Engineer: What is the target, and where on it does the binder sit?

Analyst: It is a DUF2249 domain-containing protein from an Opitutaceae bacterium, and the sequence may be just one domain of it. The binder is a nanobody. All structures and binding effects here are computed: plausible guesses from a prediction model, not measurements.

Engineer: These are the two starting sequences, both numbered sequentially along the chain rather than by an antibody scheme.
Target: MPDTTTLPEELFDARQLPCEIKRPAVIARCCQLPLGRSFIFLNGHDPVPLRRHLDQTFPGCFRWEPLACEEADSIRLRVTKTAEPVGGFGEAASFSCS
Starting nanobody: QVQLQESGGGLVQAGGSLRLSCAASGSIISRNLVGWYRQAPGKQREFVAISVGVENFYAGSVKGRFTISRDNAKNTVYLQMNSLEPEDTAVYYCNVKDSRGSYWGQGTQVTVSA

In silico complex, binder last:
């Protein structure tokens, strides 16, 4: 398994995605991550309900780290898969946008 | 330095099909979020399709008619557009995002006539 600290992290810029697409797309990206790998989530706000949903569905599997963000009205989060989730995308994708 | 070039646009009658291509310099398609957006005259740019690894997502207005795909060996992303309607008329842009930022092509015009 490659060392995640030496590989480029892909950017997931969700700011132009409709809400109904953003949630399942981000969940898919999280579930597709190899163990130990990460991506950068860029959004207009902290997606607290989505983060809570993933943490409840897959306890201990993802870490969300705030990063410095130079763009006004935006937030960057590093998302790392720290353990393999049980269940996968189908389970998590039941989360609905509210 | 990433460069994107769209092609495949043109004039087509309603009900017709077109396949758009977006060729990227460098090996950026396989590792990144890739998508298609469009902008009709007088409107803001809107989401069309996005490829997230092996999963693809579509705007409701194009779902079932449009298909995004990629060829990582050719560093190219495609948009197959079927059952075209006049409301699909727009400049179509491909977009690739990496850890440093967002890259847009110059756009390709798609015009759908009745």
């Amino acid at each position: 398994m490659p060392d995640t600290t030496t590989l480029p992290e892909e950017l997931f810029d969700a700011r132009q995605l409709p809400c109904e697409i953003k949630r399942p797309a981000v969940i898919a990206r999280c579930c597709q991550l190899p163990l130990g790998r990460s991506f950068i989530f860029l959004n207009g706000h902290d997606p607290v309900p989505l983060r809570r949903h993933l943490d409840q569905t897959f306890p201990g599997c993802f870490r969300w780290e705030p990063l410095a963000c130079e763009e006004a009205d935006s937030i960057r989060l590093r998302v790392t898969k720290t353990a393999e989730p049980v269940g996968g995308f189908g389970e998590a994708a039941s989360f609905s946008c509210s | 330095q990433v460069q994107l070039q769209e092609s495949g646009g043109g004039l087509v009658q309603a009900g017709g099909s077109l396949r758009l291509s977006c060729a990227a310099s460098g090996s950026i398609i396989s590792r990144n979020l890739v998508g298609w957006y469009r902008q009709a005259p007088g409107k803001q740019r809107e989401f069309v399709a996005i490829s997230v690894g092996v999963e693809n997502f579509y705007a409701g207005s194009v779902k079932g008619r449009f298909t995004i795909s990629r060829d990582n060996a050719k560093n190219t992303v495609y948009l197959q557009m079927n059952s075209l309607e006049p409301e699909d008329t727009a400049v179509y842009y491909c977009n690739v995002k990496d850890s440093r930022g967002s890259y847009w092509g110059q756009g390709t015009q798609v015009t759908v006539s009745a």

Analyst: The site combines a short target strand, L11, F12 and D13, with one face of a helix carrying I21, P24, A25, A28, R29 and Q32. Loop residues P8, E9, E10, Q16, L17 and P18 complete it. So there is a greasy middle, acids at E9, E10 and D13, and one basic residue, R29. The starting nanobody has no confidently modelled pose, so its contacts can't be listed.

Engineer: Take F57S first, in CDR2. What does the phenylalanine do, and what happens with serine?

Analyst: Without a trustworthy pose, F57's contacts are unknown. Predicted affinity is lower with the swap, so the start remains the parent. The variant has no reliable pose either. Serine is small and polar where phenylalanine is large and aromatic, so lost greasy surface is a possible cause, but no contacts confirm it.

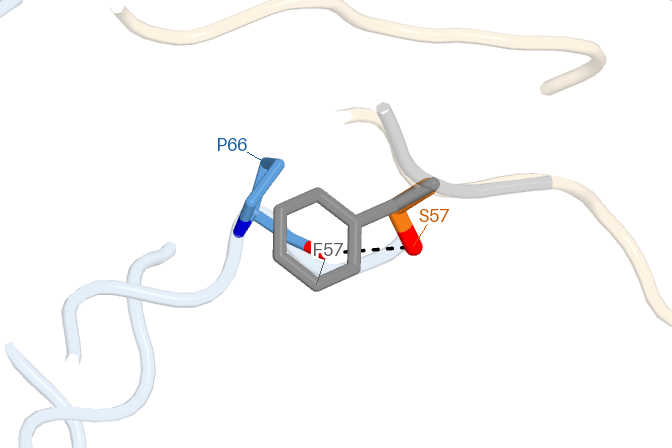
Close-up of F57S with the old binder laid onto the new pose: old side chain gray, new one orange, and the target's P66 in blue. Dashes in these pictures mark polar contacts in a single prediction; a bond that most other predictions lack is treated as absent in the text.

Engineer: Next, three swaps together: S30T and N32L in CDR1, and E55V in CDR2. Two polar residues and an acid are involved.

Analyst: The parent's contacts at all three places are still undefined. The variant comes out with lower predicted affinity, and the parent stays. No dependable contacts appear. Two of the swaps trade polar or charged groups for greasy ones, which may suit a site with exposed charges poorly, but the trio can't be split into separate effects.

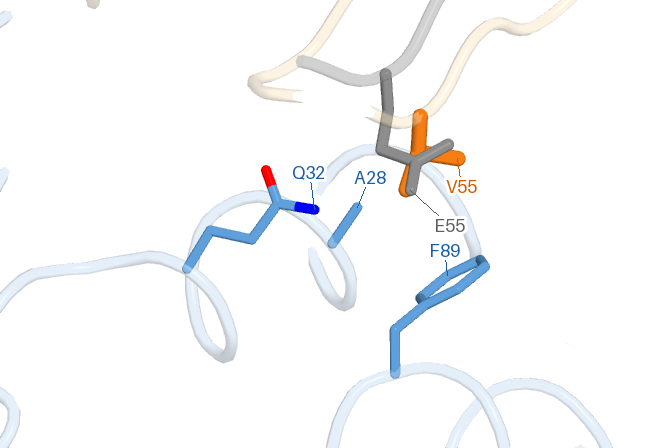
Close-up of E55V, with the target's A28, Q32 and F89 drawn.

Engineer: What about N32 alone, changed to serine? N32S keeps CDR1 polar at that point.

Analyst: N32 has no assignable partner in the parent. Predicted affinity is again lower, and the swap is dropped. The new serine can't be placed with confidence. It is shorter and lacks asparagine's amide, so reduced reach is a fair guess and no more.

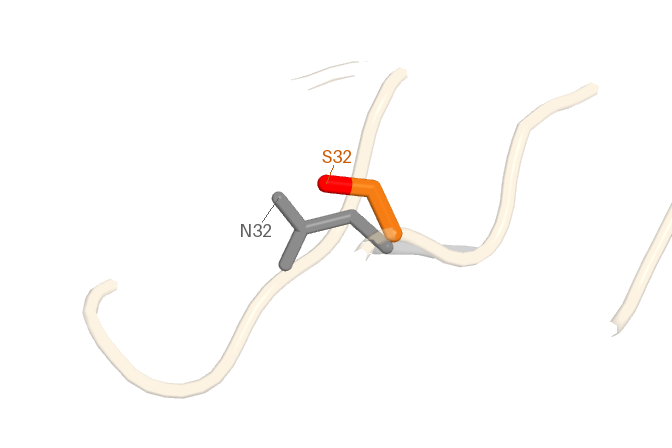
Close-up of N32S with the old binder laid onto the new pose; no target residue is close enough to be drawn.

Engineer: Now L33F in CDR1, E55D in CDR2 and G101K in CDR3, all at once. That is a bigger greasy group, a shorter acid and a new positive charge.

Analyst: None of the three old residues has a defined contact. This variant, too, has lower predicted affinity than the parent, which is kept. The pose remains unsettled, so the contacts don't explain the drop, and no single swap can be blamed.

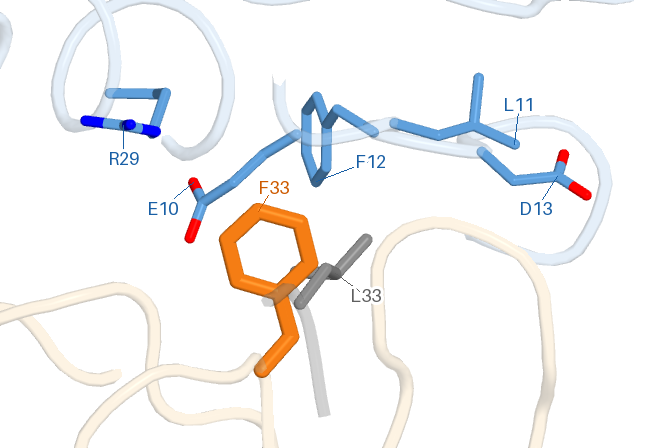
Close-up of L33F, with the target's E10, L11, F12, D13 and R29 drawn.

Engineer: And L33V by itself, one nonpolar side chain for a slightly smaller one?

Analyst: What L33 touches is still unclear at this stage. The predictions put affinity lower with valine, and leucine stays. V33 has no confident contacts. The loss of size may matter, since the greasy character is unchanged.

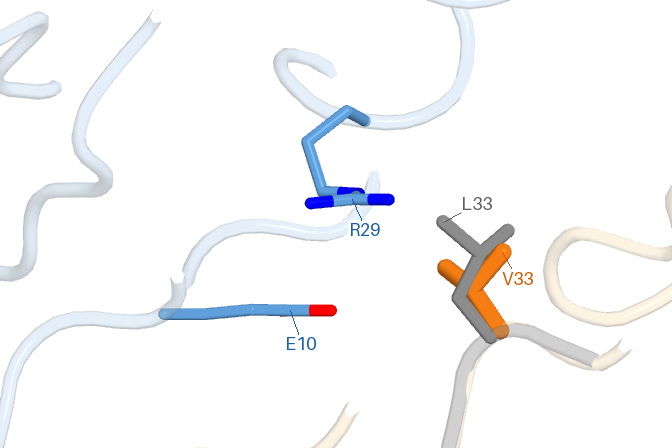
Close-up of L33V with the old binder laid onto the new pose, and the target's E10 and R29 drawn.

Engineer: Three CDR2 swaps come next: I50V, G53Y and F57I. Isoleucine shrinks, glycine gains a large aromatic ring, and phenylalanine loses one.

Analyst: The parent offers no firm contacts for any of them. Predicted affinity is lower for the combination, so nothing is carried forward. The variant's pose is no clearer. Losing the ring at position 57 might contribute, but the other two swaps could equally be responsible.

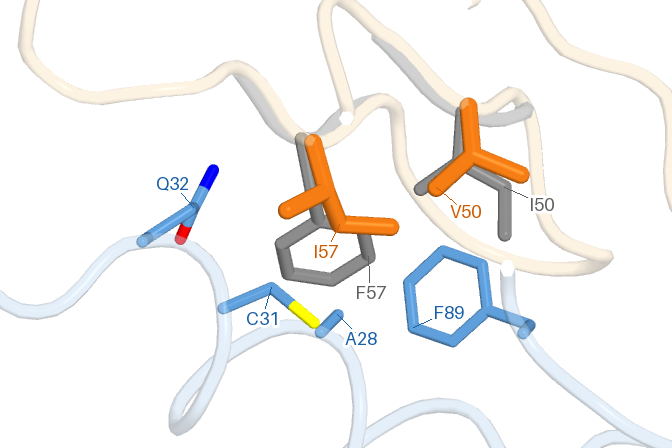
Close-up of F57I and I50V with the old binder laid onto the new pose, and the target's A28, C31, Q32 and F89 drawn.

Engineer: Staying in CDR2, V54T replaces a nonpolar side chain with a polar one of similar size. Does it matter?

Analyst: V54 has no dependable contact to compare with. Here predicted affinity is higher, and the variant becomes the parent, with T54 carried forward. The threonine makes only a glancing contact with the target's Q32. That is too little to explain the gain.

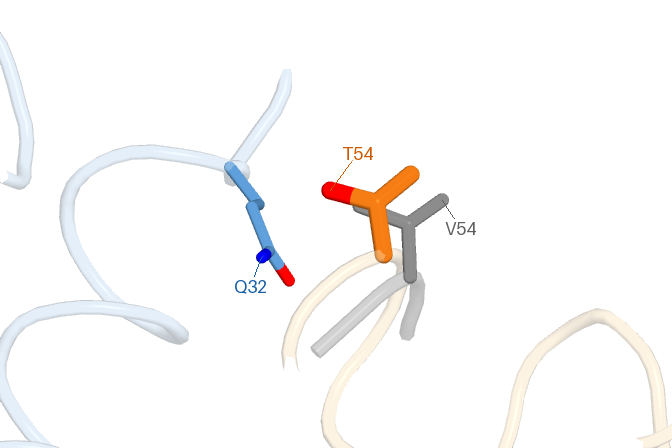
Close-up of V54T, with the target's Q32 drawn.

Engineer: With T54 in place, try L33N. What does the leucine hold on to now?

Analyst: L33 now lies against the target's F12, one greasy group on another. With asparagine, predicted affinity is much lower, so L33 stays. The confident placement at this position disappears as well. On this parent, putting a polar side chain against F12 probably costs greasy contact without a visible return.

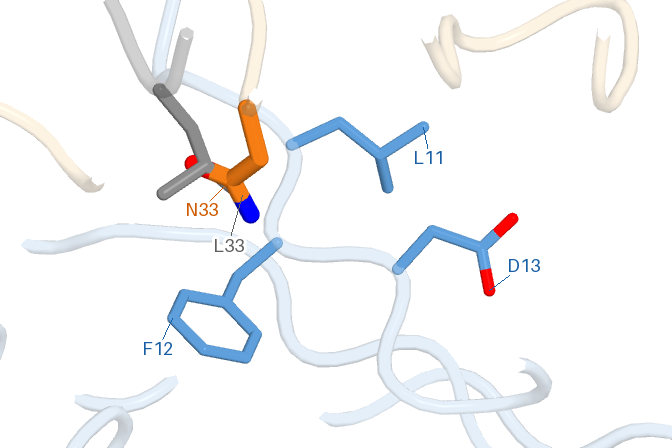
Close-up of L33N, with the target's L11, F12 and D13 drawn.

Engineer: Over to CDR3, and D98S. This removes a negative charge from the binder, near a target with several acids.

Analyst: D98's modelled link is between backbones, a hydrogen bond with the target's L11. The swap brings no clear change in predicted affinity, and the parent is kept. S98 only grazes L11, and the backbone bond is no longer listed. The contacts don't show why that loss carries no visible cost.

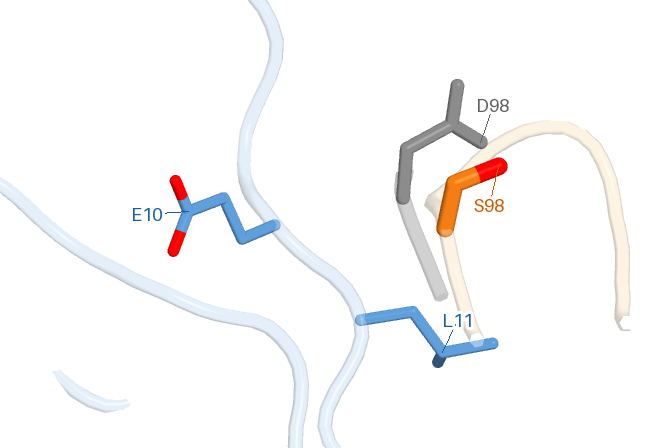
Close-up of D98S, with the target's E10 and L11 drawn.

Engineer: Its neighbor K97 is positively charged. K97Q gives up that charge; what was the lysine doing?

Analyst: K97 lies against the target's D13, an apparently natural partner for it. Yet predicted affinity is much higher with glutamine, and Q97 joins the parent. It packs against both L11 and D13 and hydrogen-bonds to D13's backbone. Nearby, the binder's S99 gains packing on E10 and a backbone hydrogen bond to it. A neutral polar side chain seems able to serve this mixed spot without needing a charge pair.

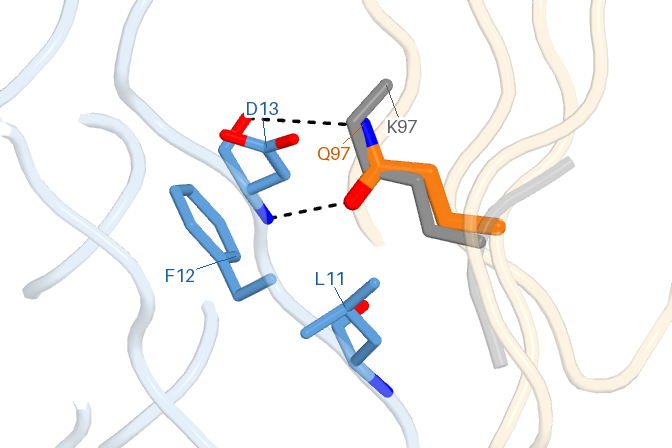
Close-up of K97Q, with the target's L11, F12 and D13 drawn.

Engineer: Then R31N and L33N in CDR1, with Y58E in CDR2. L33N returns, this time in company and on a parent with Q97.

Analyst: R31 brushes the target's E10, L33 packs on F12, and Y58 just reaches I21. Predicted affinity is higher, and all three swaps are carried forward. N31 packs on E10 and makes a backbone hydrogen bond to R29. N33 still packs on F12 and also hydrogen-bonds to R29, while the binder's N32 gains a hydrogen bond to E10. E58 touches I21 as lightly as the tyrosine did. The new polar contacts probably help, but the trio doesn't show which swap matters.

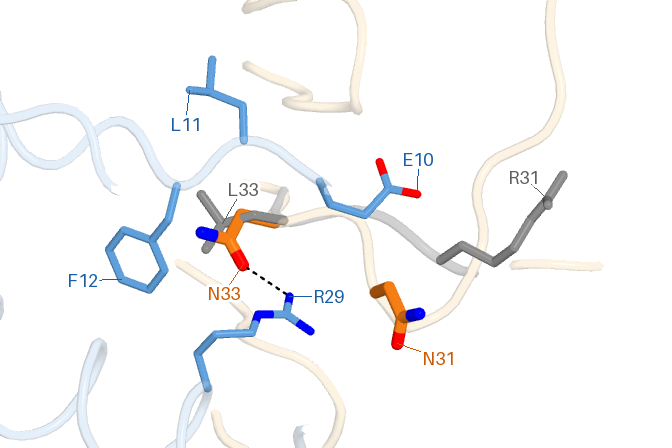
Close-up of L33N and R31N, with the target's E10, L11, F12 and R29 drawn.

Engineer: So test position 33 alone. N33S keeps a polar group but makes it smaller.

Analyst: N33 is packing on F12 and hydrogen-bonding to R29. With serine, predicted affinity is much lower, so N33 stays. S33 keeps the packing on F12 but not the bond to R29. N31's backbone bond to R29, N32's bond to E10 and Q97's packing on L11 go too. Serine is probably too short to do asparagine's job here.

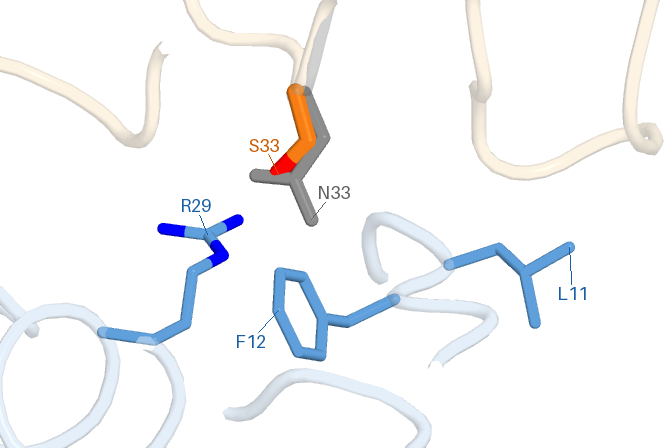
Close-up of N33S, with the target's L11, F12 and R29 drawn.

Engineer: What if the same position turns large and aromatic? N33F comes with E55H in CDR2 and S102P in CDR3.

Analyst: Besides N33's two contacts, E55 packs on the target's A28, and S102 sits at the edge of L11 and D13. Predicted affinity is much lower for the combination, and the parent is unchanged. F33 packs on F12 and R29 without the hydrogen bond. H55 and P102 keep much the same contacts as before, but N31 loses its bond to R29 and the binder's V52 loses its packing on F12 and A28. Phenylalanine can't replace asparagine's polar contact, which may be part of the cause, though the three swaps aren't separated.

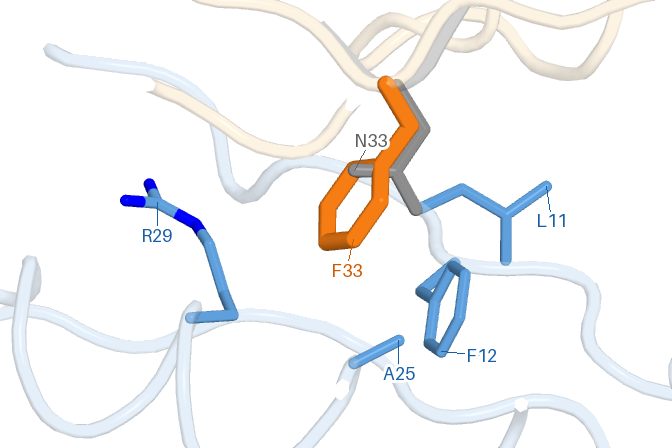
Close-up of N33F, with the target's L11, F12, A25 and R29 drawn.

Engineer: Now S102D alone, an acid placed near the target's D13.

Analyst: S102 makes only light contact with L11 and D13. Predicted affinity is about the same, and serine is kept. D102 packs on D13 with two like charges close together. Any gain from that packing may be offset by repulsion.

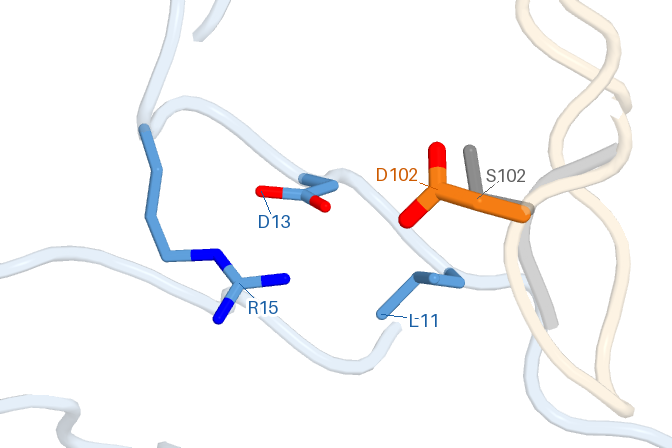
Close-up of S102D, with the target's L11, D13 and R15 drawn.

Engineer: Back in CDR1, N31F offers a much larger surface. Is there room for it?

Analyst: N31 packs on E10 and bonds to R29 through its backbone. The swap makes no clear difference to predicted affinity, so the parent stands. F31 keeps that backbone bond and spreads its packing over the target's E10, R29, L33 and P34. The extra contact brings no visible benefit, perhaps because much of it lies against charged residues.

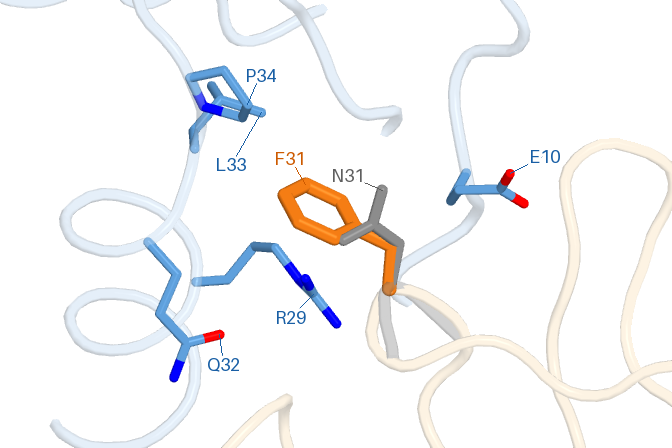
Close-up of N31F, with the target's E10, R29, Q32, L33 and P34 drawn.

Engineer: And T54S, which only trims a methyl group?

Analyst: T54 barely meets the target's Q32. Predicted affinity hardly moves, and threonine stays. S54 has the same faint contact, so a small effect is what one would expect.

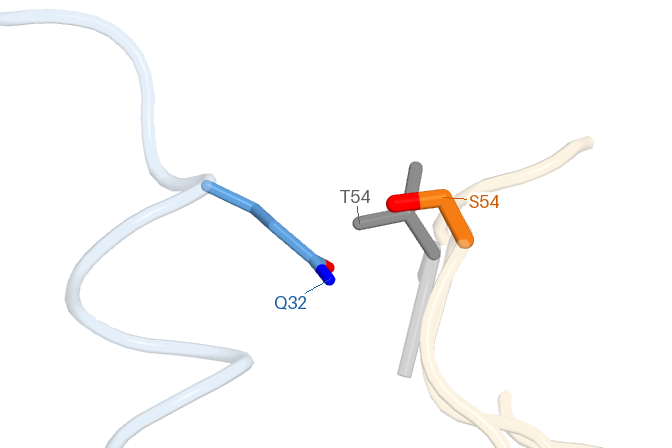
Close-up of T54S, with the target's Q32 drawn.

Engineer: T54V restores the residue the starting nanobody had. Does the earlier difference show up again?

Analyst: The old contact is the same light touch on Q32. This time the two are level in predicted affinity, and T54 is retained. V54 makes a backbone hydrogen bond to Q32, which doesn't depend on a polar side chain. The earlier gain from threonine therefore doesn't show in this improved background.

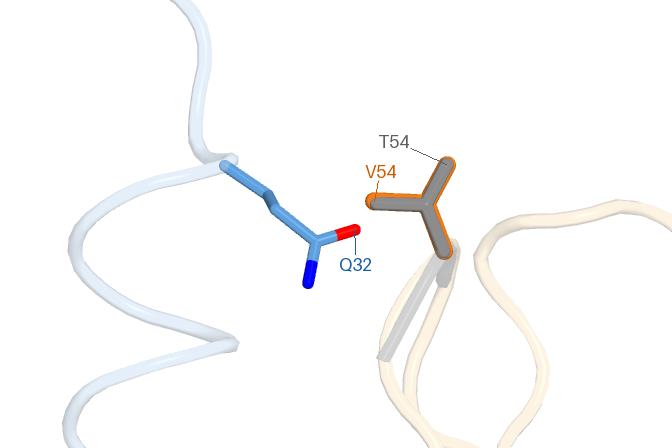
Close-up of T54V, with the target's Q32 drawn.

Engineer: One more at position 31: N31D puts a negative charge near both E10 and R29.

Analyst: N31 has its packing on E10 and its backbone bond to R29. Predicted affinity stays about level, and the parent is not replaced. D31 keeps both contacts and adds a salt bridge with R29, while the binder's S30 gains a backbone hydrogen bond to R29. The nearby negative E10 may cancel the benefit.

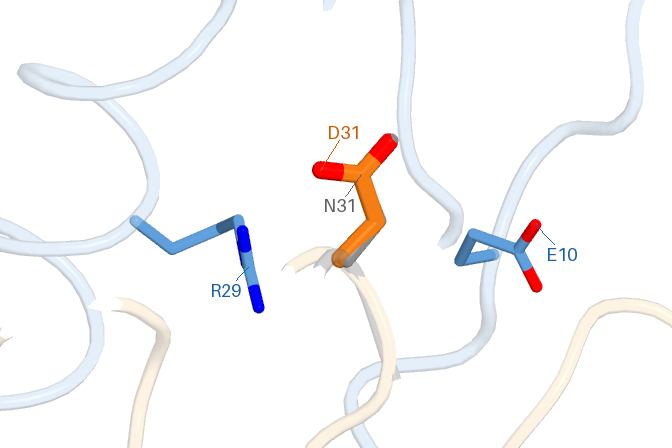
Close-up of N31D, with the target's E10 and R29 drawn.

Engineer: Which design is best overall, then?

Analyst: The parent that carries V54T, K97Q, R31N, L33N and Y58E. Its predicted affinity is much higher than the start's, and its modelled interface is confident. Whether it really binds is unknown.
Final nanobody: QVQLQESGGGLVQAGGSLRLSCAASGSIISNNNVGWYRQAPGKQREFVAISVGTENFEAGSVKGRFTISRDNAKNTVYLQMNSLEPEDTAVYYCNVQDSRGSYWGQGTQVTVSA

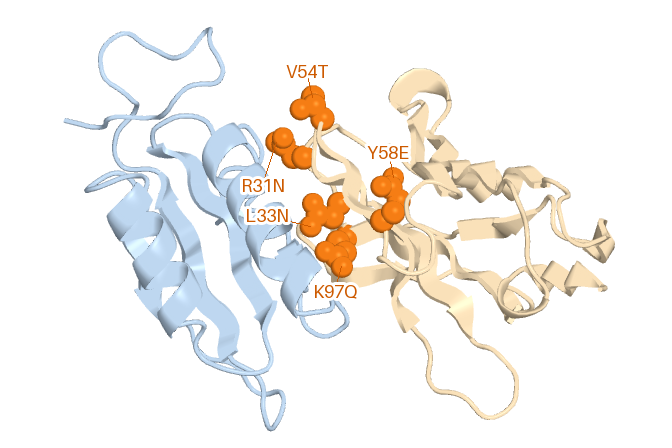
The whole final complex, with the target pale blue, the binder pale orange, and the side chains that differ from the start as orange spheres.

Engineer: What does this target want from a binder?

Analyst: The predictions favor a greasy core with well-placed neutral polar groups around it. In the core, F57 packs on the target's I21, P24, A25 and A28; I50 reaches L17, and V52 covers F12, A28 and R29. Keep position 57 large and aromatic: serine alone lowers predicted affinity, and isoleucine does so in company. Framework residues F47, Y37 and W104 add packing around Q16, L17, P18 and I21, but they are never tested.

Engineer: And the polar positions?

Analyst: Position 97 favors glutamine over lysine, despite the acid beside it. Position 33 favors asparagine, which meets both F12 and R29, but only in the later background; the same swap alone on an earlier parent does badly. Once N33 is in place, serine is much worse, and so is phenylalanine in its trio. N32 is worth keeping for its bond to E10, as serine there lowers predicted affinity in the starting background.

Engineer: Where is there freedom, and what should be avoided?

Analyst: Position 31 accepts asparagine, phenylalanine or aspartate about equally, and position 54 accepts threonine, serine or valine in the final background. D98S and S102D also change little. E55 packs on A28, and each variant that replaces it does worse, but always alongside other swaps, so that lesson is tentative. The role of E58 is unresolved. Avoid trimming F57 or N33, and don't assume that an added charge or a larger surface will help: at position 31, neither does.